Substitutions in an antibody Fv modeled against an ASCH domain-containing protein

The target was a bacterial ASCH domain-containing protein with the sequence: MTEPKRIEAQIPDTATFFLAFPAPQKDLIDIAENPTEMVIVDGKNETKVIRGDFFRYPLGTMSNLICEITYGHDAAWTSRHLKQKYPYLEEDSMIAFFLFKKVKTTDNKD

The starting Fv, numbered sequentially along each chain, was: VH: QVQLVQSGAEMKKPGASVKVSCKASGYTSTNYLAHWVRQAPGQGLEWMGWILMIPDYTNYAQKFQDWVTMTRDTSINTAYMELRLRSDDTAVYYCAREDLATIYFSFLDWGQGTLVTVSS VL: DIQMTQSPSFLSASVGDRVTITCRASQGIEDYLAWYQQKPGKAPKLLIYAANRLERGVPSRFGGSGSGTEFTLTISSLQPEDFATYYCQQDYSTKRTFGPGTKVEIK

Predicted starting complex, target first:
Amino acid sequence: MTEPKRIEAQIPDTATFFLAFPAPQKDLIDIAENPTEMVIVDGKNETKVIRGDFFRYPLGTMSNLICEITYGHDAAWTSRHLKQKYPYLEEDSMIAFFLFKKVKTTDNKD
Amino acid sequence: QVQLVQSGAEMKKPGASVKVSCKASGYTSTNYLAHWVRQAPGQGLEWMGWILMIPDYTNYAQKFQDWVTMTRDTSINTAYMELRLRSDDTAVYYCAREDLATIYFSFLDWGQGTLVTVSS
Amino acid sequence: DIQMTQSPSFLSASVGDRVTITCRASQGIEDYLAWYQQKPGKAPKLLIYAANRLERGVPSRFGGSGSGTEFTLTISSLQPEDFATYYCQQDYSTKRTFGPGTKVEIK
Repeated sequence: MTEPKRIEAQIPDTATFFLAFPAPQKDLIDIAENPTEMVIVDGKNETKVIRGDFFRYPLGTMSNLICEITYGHDAAWTSRHLKQKYPYLEEDSMIAFFLFKKVKTTDNKD
Repeated sequence: QVQLVQSGAEMKKPGASVKVSCKASGYTSTNYLAHWVRQAPGQGLEWMGWILMIPDYTNYAQKFQDWVTMTRDTSINTAYMELRLRSDDTAVYYCAREDLATIYFSFLDWGQGTLVTVSS
Repeated sequence: DIQMTQSPSFLSASVGDRVTITCRASQGIEDYLAWYQQKPGKAPKLLIYAANRLERGVPSRFGGSGSGTEFTLTISSLQPEDFATYYCQQDYSTKRTFGPGTKVEIK
């Protein structure tokens, strides 16, 4: 068995969520071409997830809906947030939104 | 299968404008960038810019910033490139598609090319 | 803008030869480099994406390598249908740039 792909990210408490990545492209290929079962590392916490589809937007044209699902804020806020985190981004920089679903185990009770 | 079909060859004079169309058929998705690339006779490929089909958003190469206008009509899945012509703008103009629902940034789908000849 | 160069500009080779074409970028582009083949009167055709990944339907004699600033396209055993012009293209930036091309002719 090959080990699941591991990525570092902060994730929300929801069972299904998006993560947004600037399109500095090496990591996008790695995420998309590995098996859909992955592990997200958030500090010391590890979460098994299933990777869904993704789509790309220019930073300047991100969908308000996808941004609200991802961050709880509109595209204007999301653009400022991403530019603070990645100061090199410009309006035509590509942002990829990947869908994830947390894998539930028998140990994950309501 | 996606096919990109471009409008036919044009013969123009300097100072005129040309508007080349590029229609995507066989697949109706509009989630892509339409890129425009030109090639002067005997020369290499030169990227001109792209237009996002939805929403209408453009990104031009600096060289073409004041000469080219890219538009689209999503109802017929067609991109357009309009250029105000100078005598050295004779070239084949290609459209190419970059699918935004994939991680592949490369141009898999190309139009057949449109020859624009500029002569006095 | 990211400048792309290719060498050689022109090469003459025989069927069965191993051919190597080099592409260089003016800055690091990781592995976001594509190779296109173009025959006279035809649109370019994608051969290699992400520096070393073979597009579907492309013969296995084509291979790509490199990362960062220097890349190669190799044809392990040149065939008659491989006489064409080859272009590299960076797709690291949304503003794409092509290399100037390498023409491969039969000798």

All structures and binding outcomes were computed from models of the complex, and none was measured.

The first design changed VH Glu98, which formed a salt bridge from CDR-H3 to target Arg56, to Gln. The calculation strongly disfavored it, and no reliable binding pose emerged. Gln has nearly the shape of Glu but no charge, so the acid opposite target Arg56 was probably an anchor. The starting Fv remained the baseline.

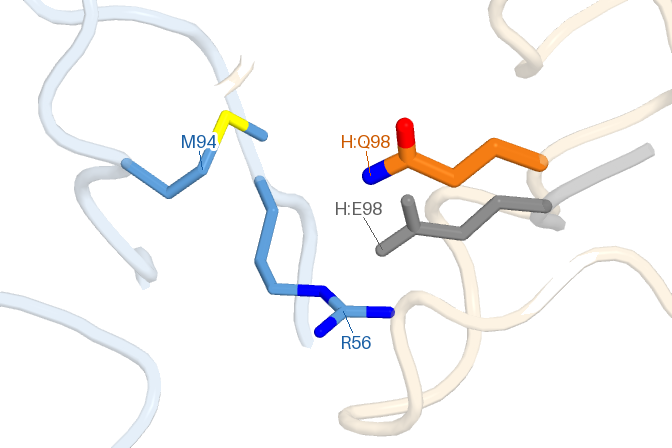
VH Glu98 to Gln beside target Arg56 and Met94, with the old side chain gray, the new one orange and target residues blue. The close-ups each come from a single predicted structure, whose polar contacts are dashed; the text follows the consensus of the predictions, so the two can differ.

The second design combined VH Leu100 to Ile, VL Tyr32 to Phe and VL Arg53 to Tyr. Leu100 had paired backbones with target Arg56 and lain against it and Met94. Tyr32 had contacted target Pro24 through Lys26, with hydrogen bonds to the backbone there, while Arg53 had touched target Ile29 and formed a salt bridge with Glu33. The combination was predicted to be severely damaging and was dropped. The Fv could not be placed confidently. Losing the hydroxyl or the salt bridge may have mattered, but neither was tested alone.

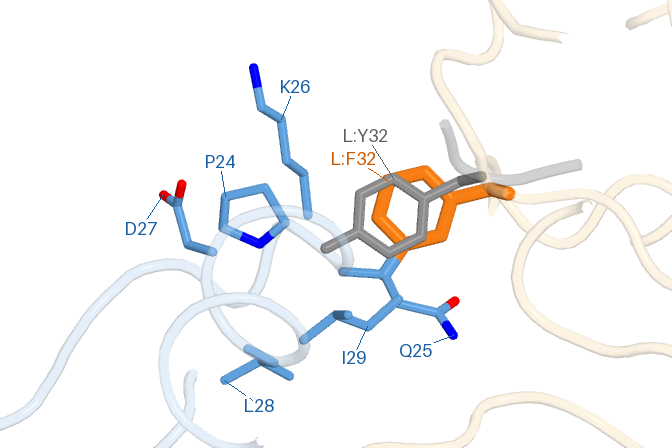
VL Tyr32 to Phe beside target Pro24 through Ile29.

Next, VH Ile54 was changed to Val, VH Tyr57 to Lys and VH Ile103 to Pro. Ile54 had no persistent contact, Tyr57 had rested on target Pro58, Thr61 and Asp92, and Ile103 had covered target Leu28, Ile29, Ala32 and Phe54. This design was favored and became the baseline. Val54 stayed out of contact, Lys57 touched target Thr61, and Pro103 covered the same hydrophobic patch. The backbones of VH Tyr104 and Phe105 gained hydrogen bonds to target Arg56 and Gln25, respectively. Proline may have helped set the shape of CDR-H3, although its contribution was not isolated.

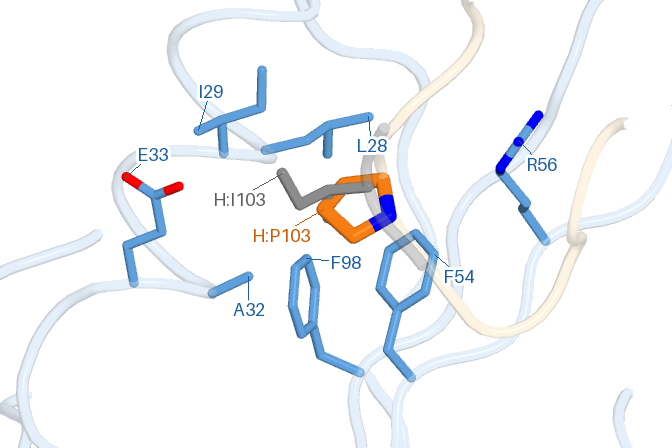
VH Ile103 to Pro beside target Leu28, Ile29, Ala32 and Phe54.

The fourth design carried VH Leu100 to Ile, VH Tyr104 to Leu and VL Tyr32 to Trp. Leu100 had engaged target Arg56 and Met94; Tyr104 had touched target Ile29 and hydrogen-bonded to Glu33 and Arg56; Tyr32 had met target Ala23 through Gln25. Strongly disfavored by the calculation, the design gave no dependable pose and was discarded. It shared Ile100 with the second design, raising the unproven possibility that a beta-branched residue disturbed the backbone pairing with target Arg56.

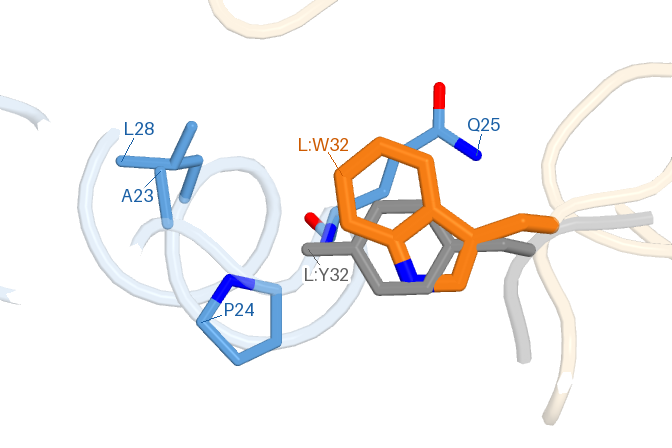
VL Tyr32 to Trp beside target Ala23, Pro24, Gln25 and Leu28.

VL Tyr32 was then changed to Asp alone. This CDR-L1 tyrosine had lain against target Pro24 and Gln25 and hydrogen-bonded to the backbone of Ala23 and Gln25. The substitution was predicted to be advantageous and was kept. Asp32 hydrogen-bonded to target Gln25, as VL Asp91 now did, while VL Asp31 lost its bond to the target Lys26 backbone. A small hydrogen-bond acceptor apparently suited the glutamine better than an aromatic ring did.

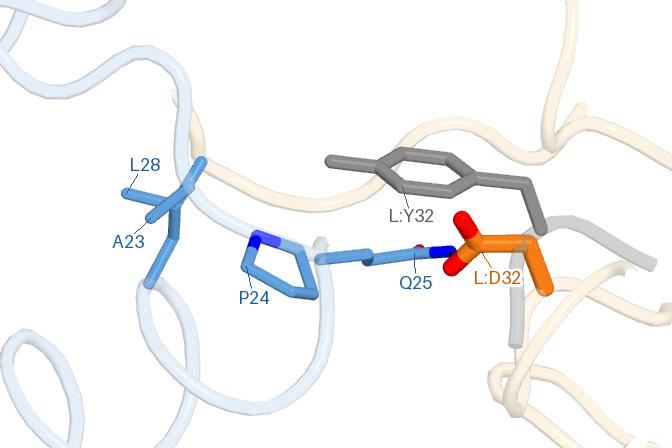
VL Tyr32 to Asp beside target Ala23, Pro24, Gln25 and Leu28.

The sixth design joined VH Asn31 to Leu, VH Lys57 to Tyr and VH Phe105 to Glu. Asn31 had grazed target Phe55, Lys57 had contacted target Pro58 and Thr61, and Phe105 had sat among target Gln25, Leu28 and Arg56. The calculation heavily disfavored the set, and the baseline stood. No trustworthy pose was obtained. Placing a charge against target Leu28 was one plausible cause.

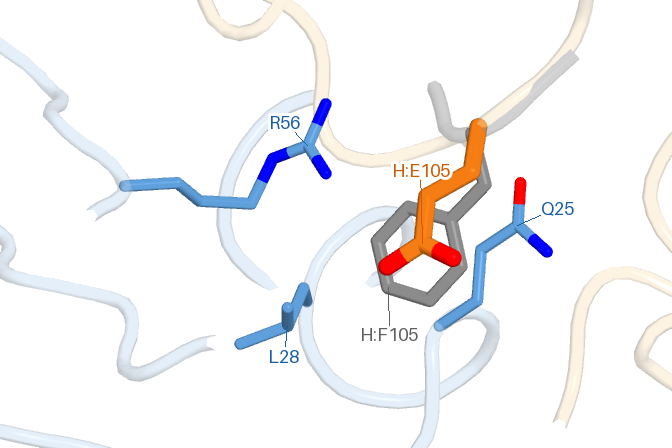
VH Phe105 to Glu, superimposed on the baseline pose, beside target Gln25, Leu28 and Arg56.

VH Ala101, in marginal contact with target Phe54, was changed to Ile. This was predicted to be tolerated, without clear benefit, and Ala was retained. Ile101 reached target Phe55, but the backbones of VH Thr102 and Tyr104 lost their hydrogen bonds to target Arg56. The gain and losses may have canceled.

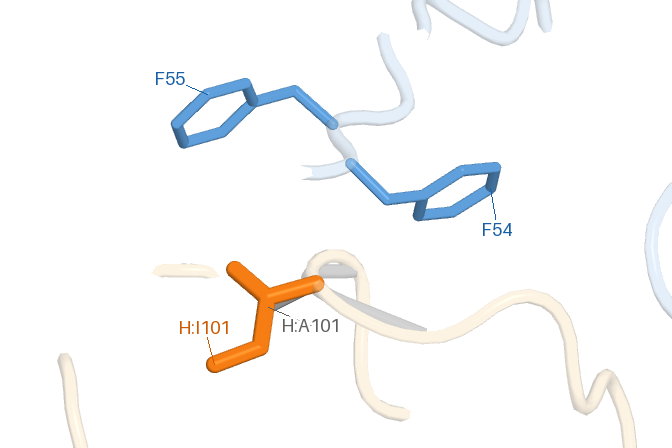
VH Ala101 to Ile beside target Phe54 and Phe55.

The eighth design changed VH Pro103, seated on target Leu28, Ile29, Ala32 and Phe54, to Ser. The calculation disfavored it, so Pro stayed. Ser103 hydrogen-bonded to the target Leu28 backbone and still touched Leu28 and Ile29, but no longer reached Ala32 or Phe54. The new bond apparently did not compensate for reduced coverage of this nonpolar patch.

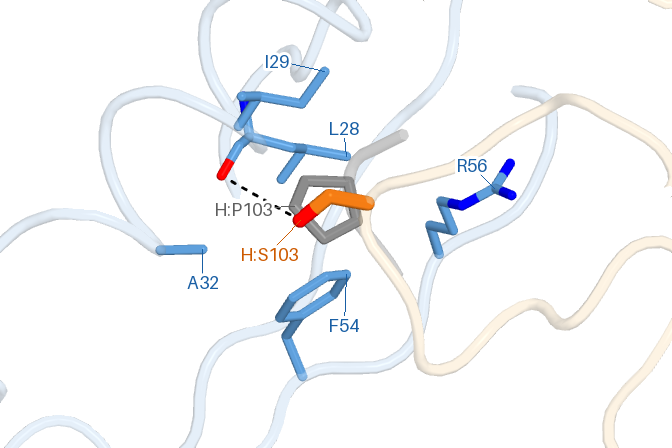
VH Pro103 to Ser beside target Leu28, Ile29, Ala32 and Phe54.

VH Asp99, whose backbone hydrogen-bonded to target Arg56, was next changed to Ser. The predicted effect was neutral, and the baseline was unchanged. Ser99 made the same bond, suggesting that this position contributed through its main chain and, unlike VH Glu98, did not need a charge.

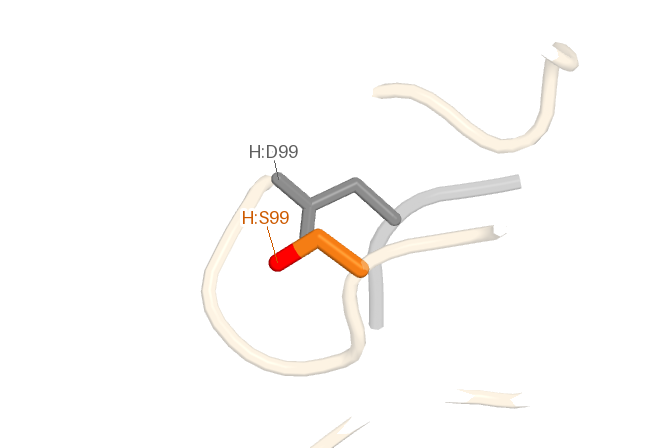
VH Asp99 to Ser, with no target residue near enough to be drawn.

The tenth design changed only VH Phe105 to Glu. Phe105 had contacted target Gln25, Leu28 and Arg56, with its backbone bonded to Gln25. The substitution was predicted to be highly damaging and was rejected. The complex again lacked a credible pose, so this substitution alone could account for the sixth design's outcome. The site seemed to require nonpolar bulk despite the nearby positive charge.

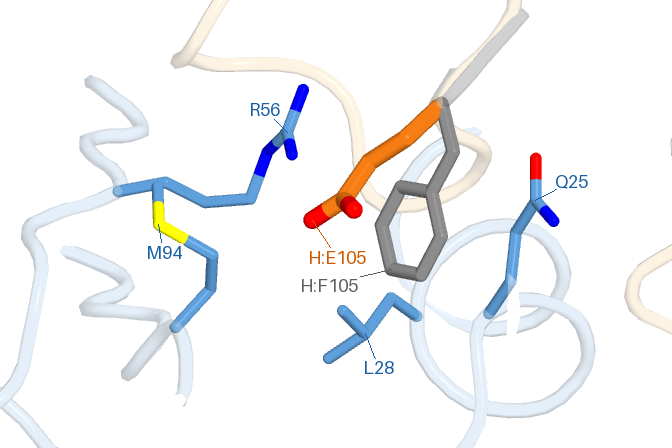
VH Phe105 to Glu, superimposed on the baseline pose, beside target Gln25, Leu28, Arg56 and Met94.

In CDR-H1, VH Asn31, which only brushed target Phe55, was changed to Pro. The calculation favored this substitution, and it entered the baseline. Pro31 and VH Ala101 both settled against target Phe55, VH Trp50 gained target Pro58, and VH Phe105 reached target Met94, although some CDR-H2 contacts were lost. The nonpolar proline ring probably complemented the aromatic target side chain better than an amide did.

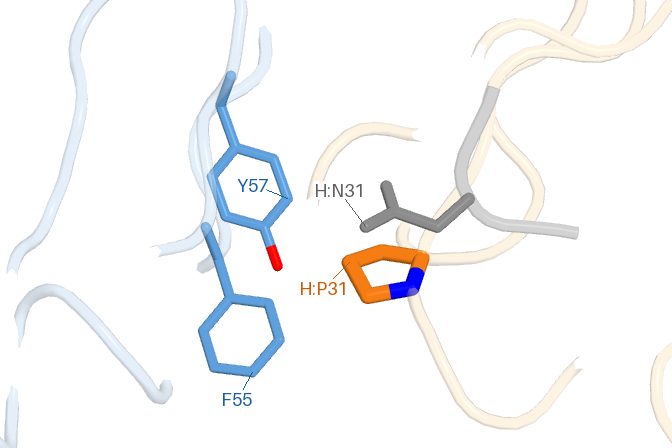
VH Asn31 to Pro beside target Phe55 and Tyr57.

In CDR-H2, VH Pro55, which rested on target Ser63, was changed to Asp. The design was predicted to be about equivalent to the baseline and was not adopted. Asp55 only skimmed target Met62, while VH Leu100 gained contact with target Tyr57. The proline's contact therefore seemed dispensable.

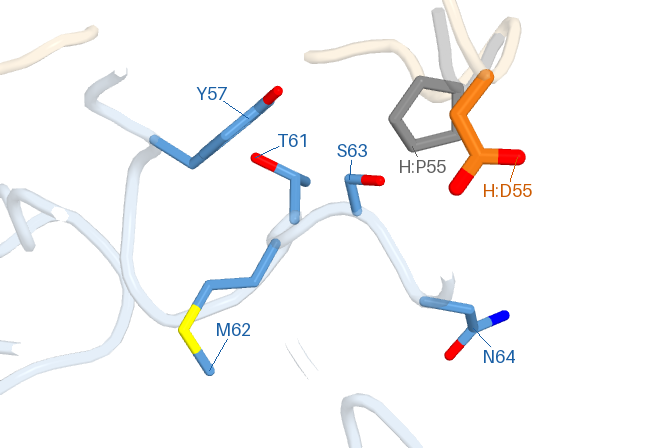
VH Pro55 to Asp beside target Thr61, Met62 and Ser63.

The thirteenth design combined VH Pro55 to Gly, VH Phe105 to Trp and VL Ser93 to Gly. Pro55 had touched target Ser63, Phe105 had lain among target Gln25, Leu28, Arg56 and Met94, and Ser93 had hydrogen-bonded to target Asp92. It was strongly disfavored and set aside. Neither glycine held a contact, whereas Trp105 kept those of Phe and added target Pro24. Lost contacts and looser loops may have been responsible, but a cost from the larger ring could not be excluded.

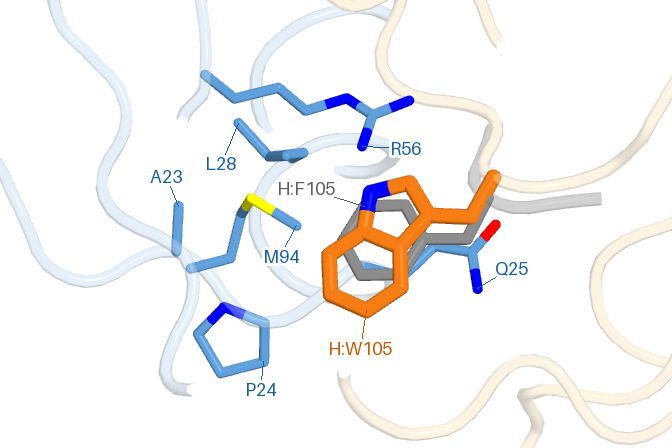
VH Phe105 to Trp beside target Pro24, Gln25, Leu28, Arg56 and Met94.

Another design carried VH Leu52 to Asn, VH Pro55 to Asp and VH Thr102 to Ser. Leu52 had contacted target Tyr57 and Thr61, Pro55 had met target Ser63, and the Thr102 backbone had bonded to target Arg56. Predicted to be advantageous, it became the baseline. Asn52 hydrogen-bonded to the backbone and side chain of target Thr61, Asp55 also bonded to that threonine, and Ser102 preserved the bond to target Arg56. VH Lys57 gained a bond to the target Gly60 backbone. Because Asp55 alone had been neutral, the benefit plausibly arose from the combined polar network, though Asn52 and Ser102 were not tested separately.

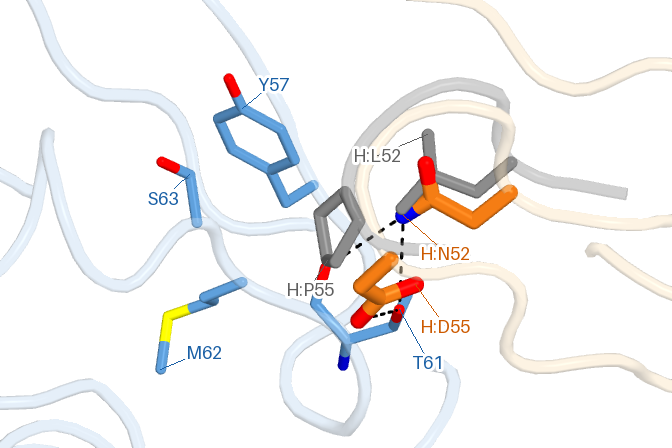
VH Leu52 to Asn and VH Pro55 to Asp beside target Tyr57, Thr61, Met62 and Ser63.

The fifteenth design changed VH Ser102 to Asp, VL Asp32 to Leu and VL Asp91 to Asn. The Ser102 backbone had bonded to target Arg56, and both aspartates to target Gln25. The calculation disfavored it by a wide margin, leaving the baseline in place. Asp102 added a salt bridge to target Arg56, but Leu32 merely leaned on target Gln25 and Asn91 scarcely reached it. VH Asp55 also lost its bond to target Thr61. The missing hydrogen bonds probably outweighed the new charge pair, although no single substitution could be blamed.

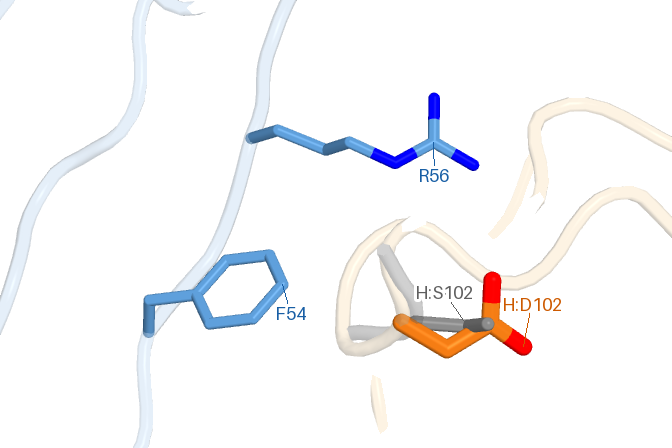
VH Ser102 to Asp beside target Phe54 and Arg56.

The best design overall was the fourteenth, which the calculation favored greatly over the starting Fv. It carried VH Pro31, Asn52, Val54, Asp55, Lys57, Ser102 and Pro103, together with VL Asp32, and its modeled interface was confident. Its sequence was: VH: QVQLVQSGAEMKKPGASVKVSCKASGYTSTPYLAHWVRQAPGQGLEWMGWINMVDDKTNYAQKFQDWVTMTRDTSINTAYMELRLRSDDTAVYYCAREDLASPYFSFLDWGQGTLVTVSS VL: DIQMTQSPSFLSASVGDRVTITCRASQGIEDDLAWYQQKPGKAPKLLIYAANRLERGVPSRFGGSGSGTEFTLTISSLQPEDFATYYCQQDYSTKRTFGPGTKVEIK

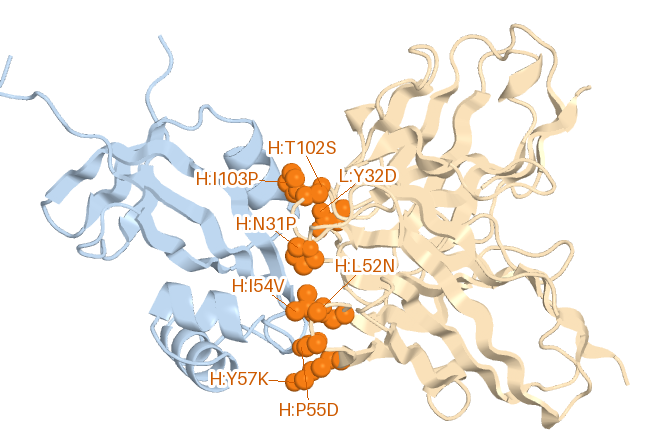
The whole final complex, with the target pale blue, the Fv pale orange and side chains that differ from the start as orange spheres.

Overall, the predictions favored an interface centered on target Arg56, engaged by an acid at VH 98 and by the CDR-H3 backbone at VH 99, 100, 102 and 104. Around it they favored nonpolar side chains: VH Phe105 against target Leu28 and Met94, VH Pro103 on target Leu28, Ile29, Ala32 and Phe54, and VH Pro31 on target Phe55. Polar sites were best served by short hydrogen-bonding residues, with VL Asp32 and Asp91 at target Gln25 and VH Asn52 and Asp55 at target Thr61. VH 55, 99 and 101 each tolerated a single substitution. The predictions argued against neutralizing VH Glu98, placing an acid at VH 105 or putting Ser at VH 103. Less certainly, because they appeared only in combinations, they also disfavored Ile at VH 100, glycines at VH 55 and VL 93, and removal of the aspartates facing target Gln25.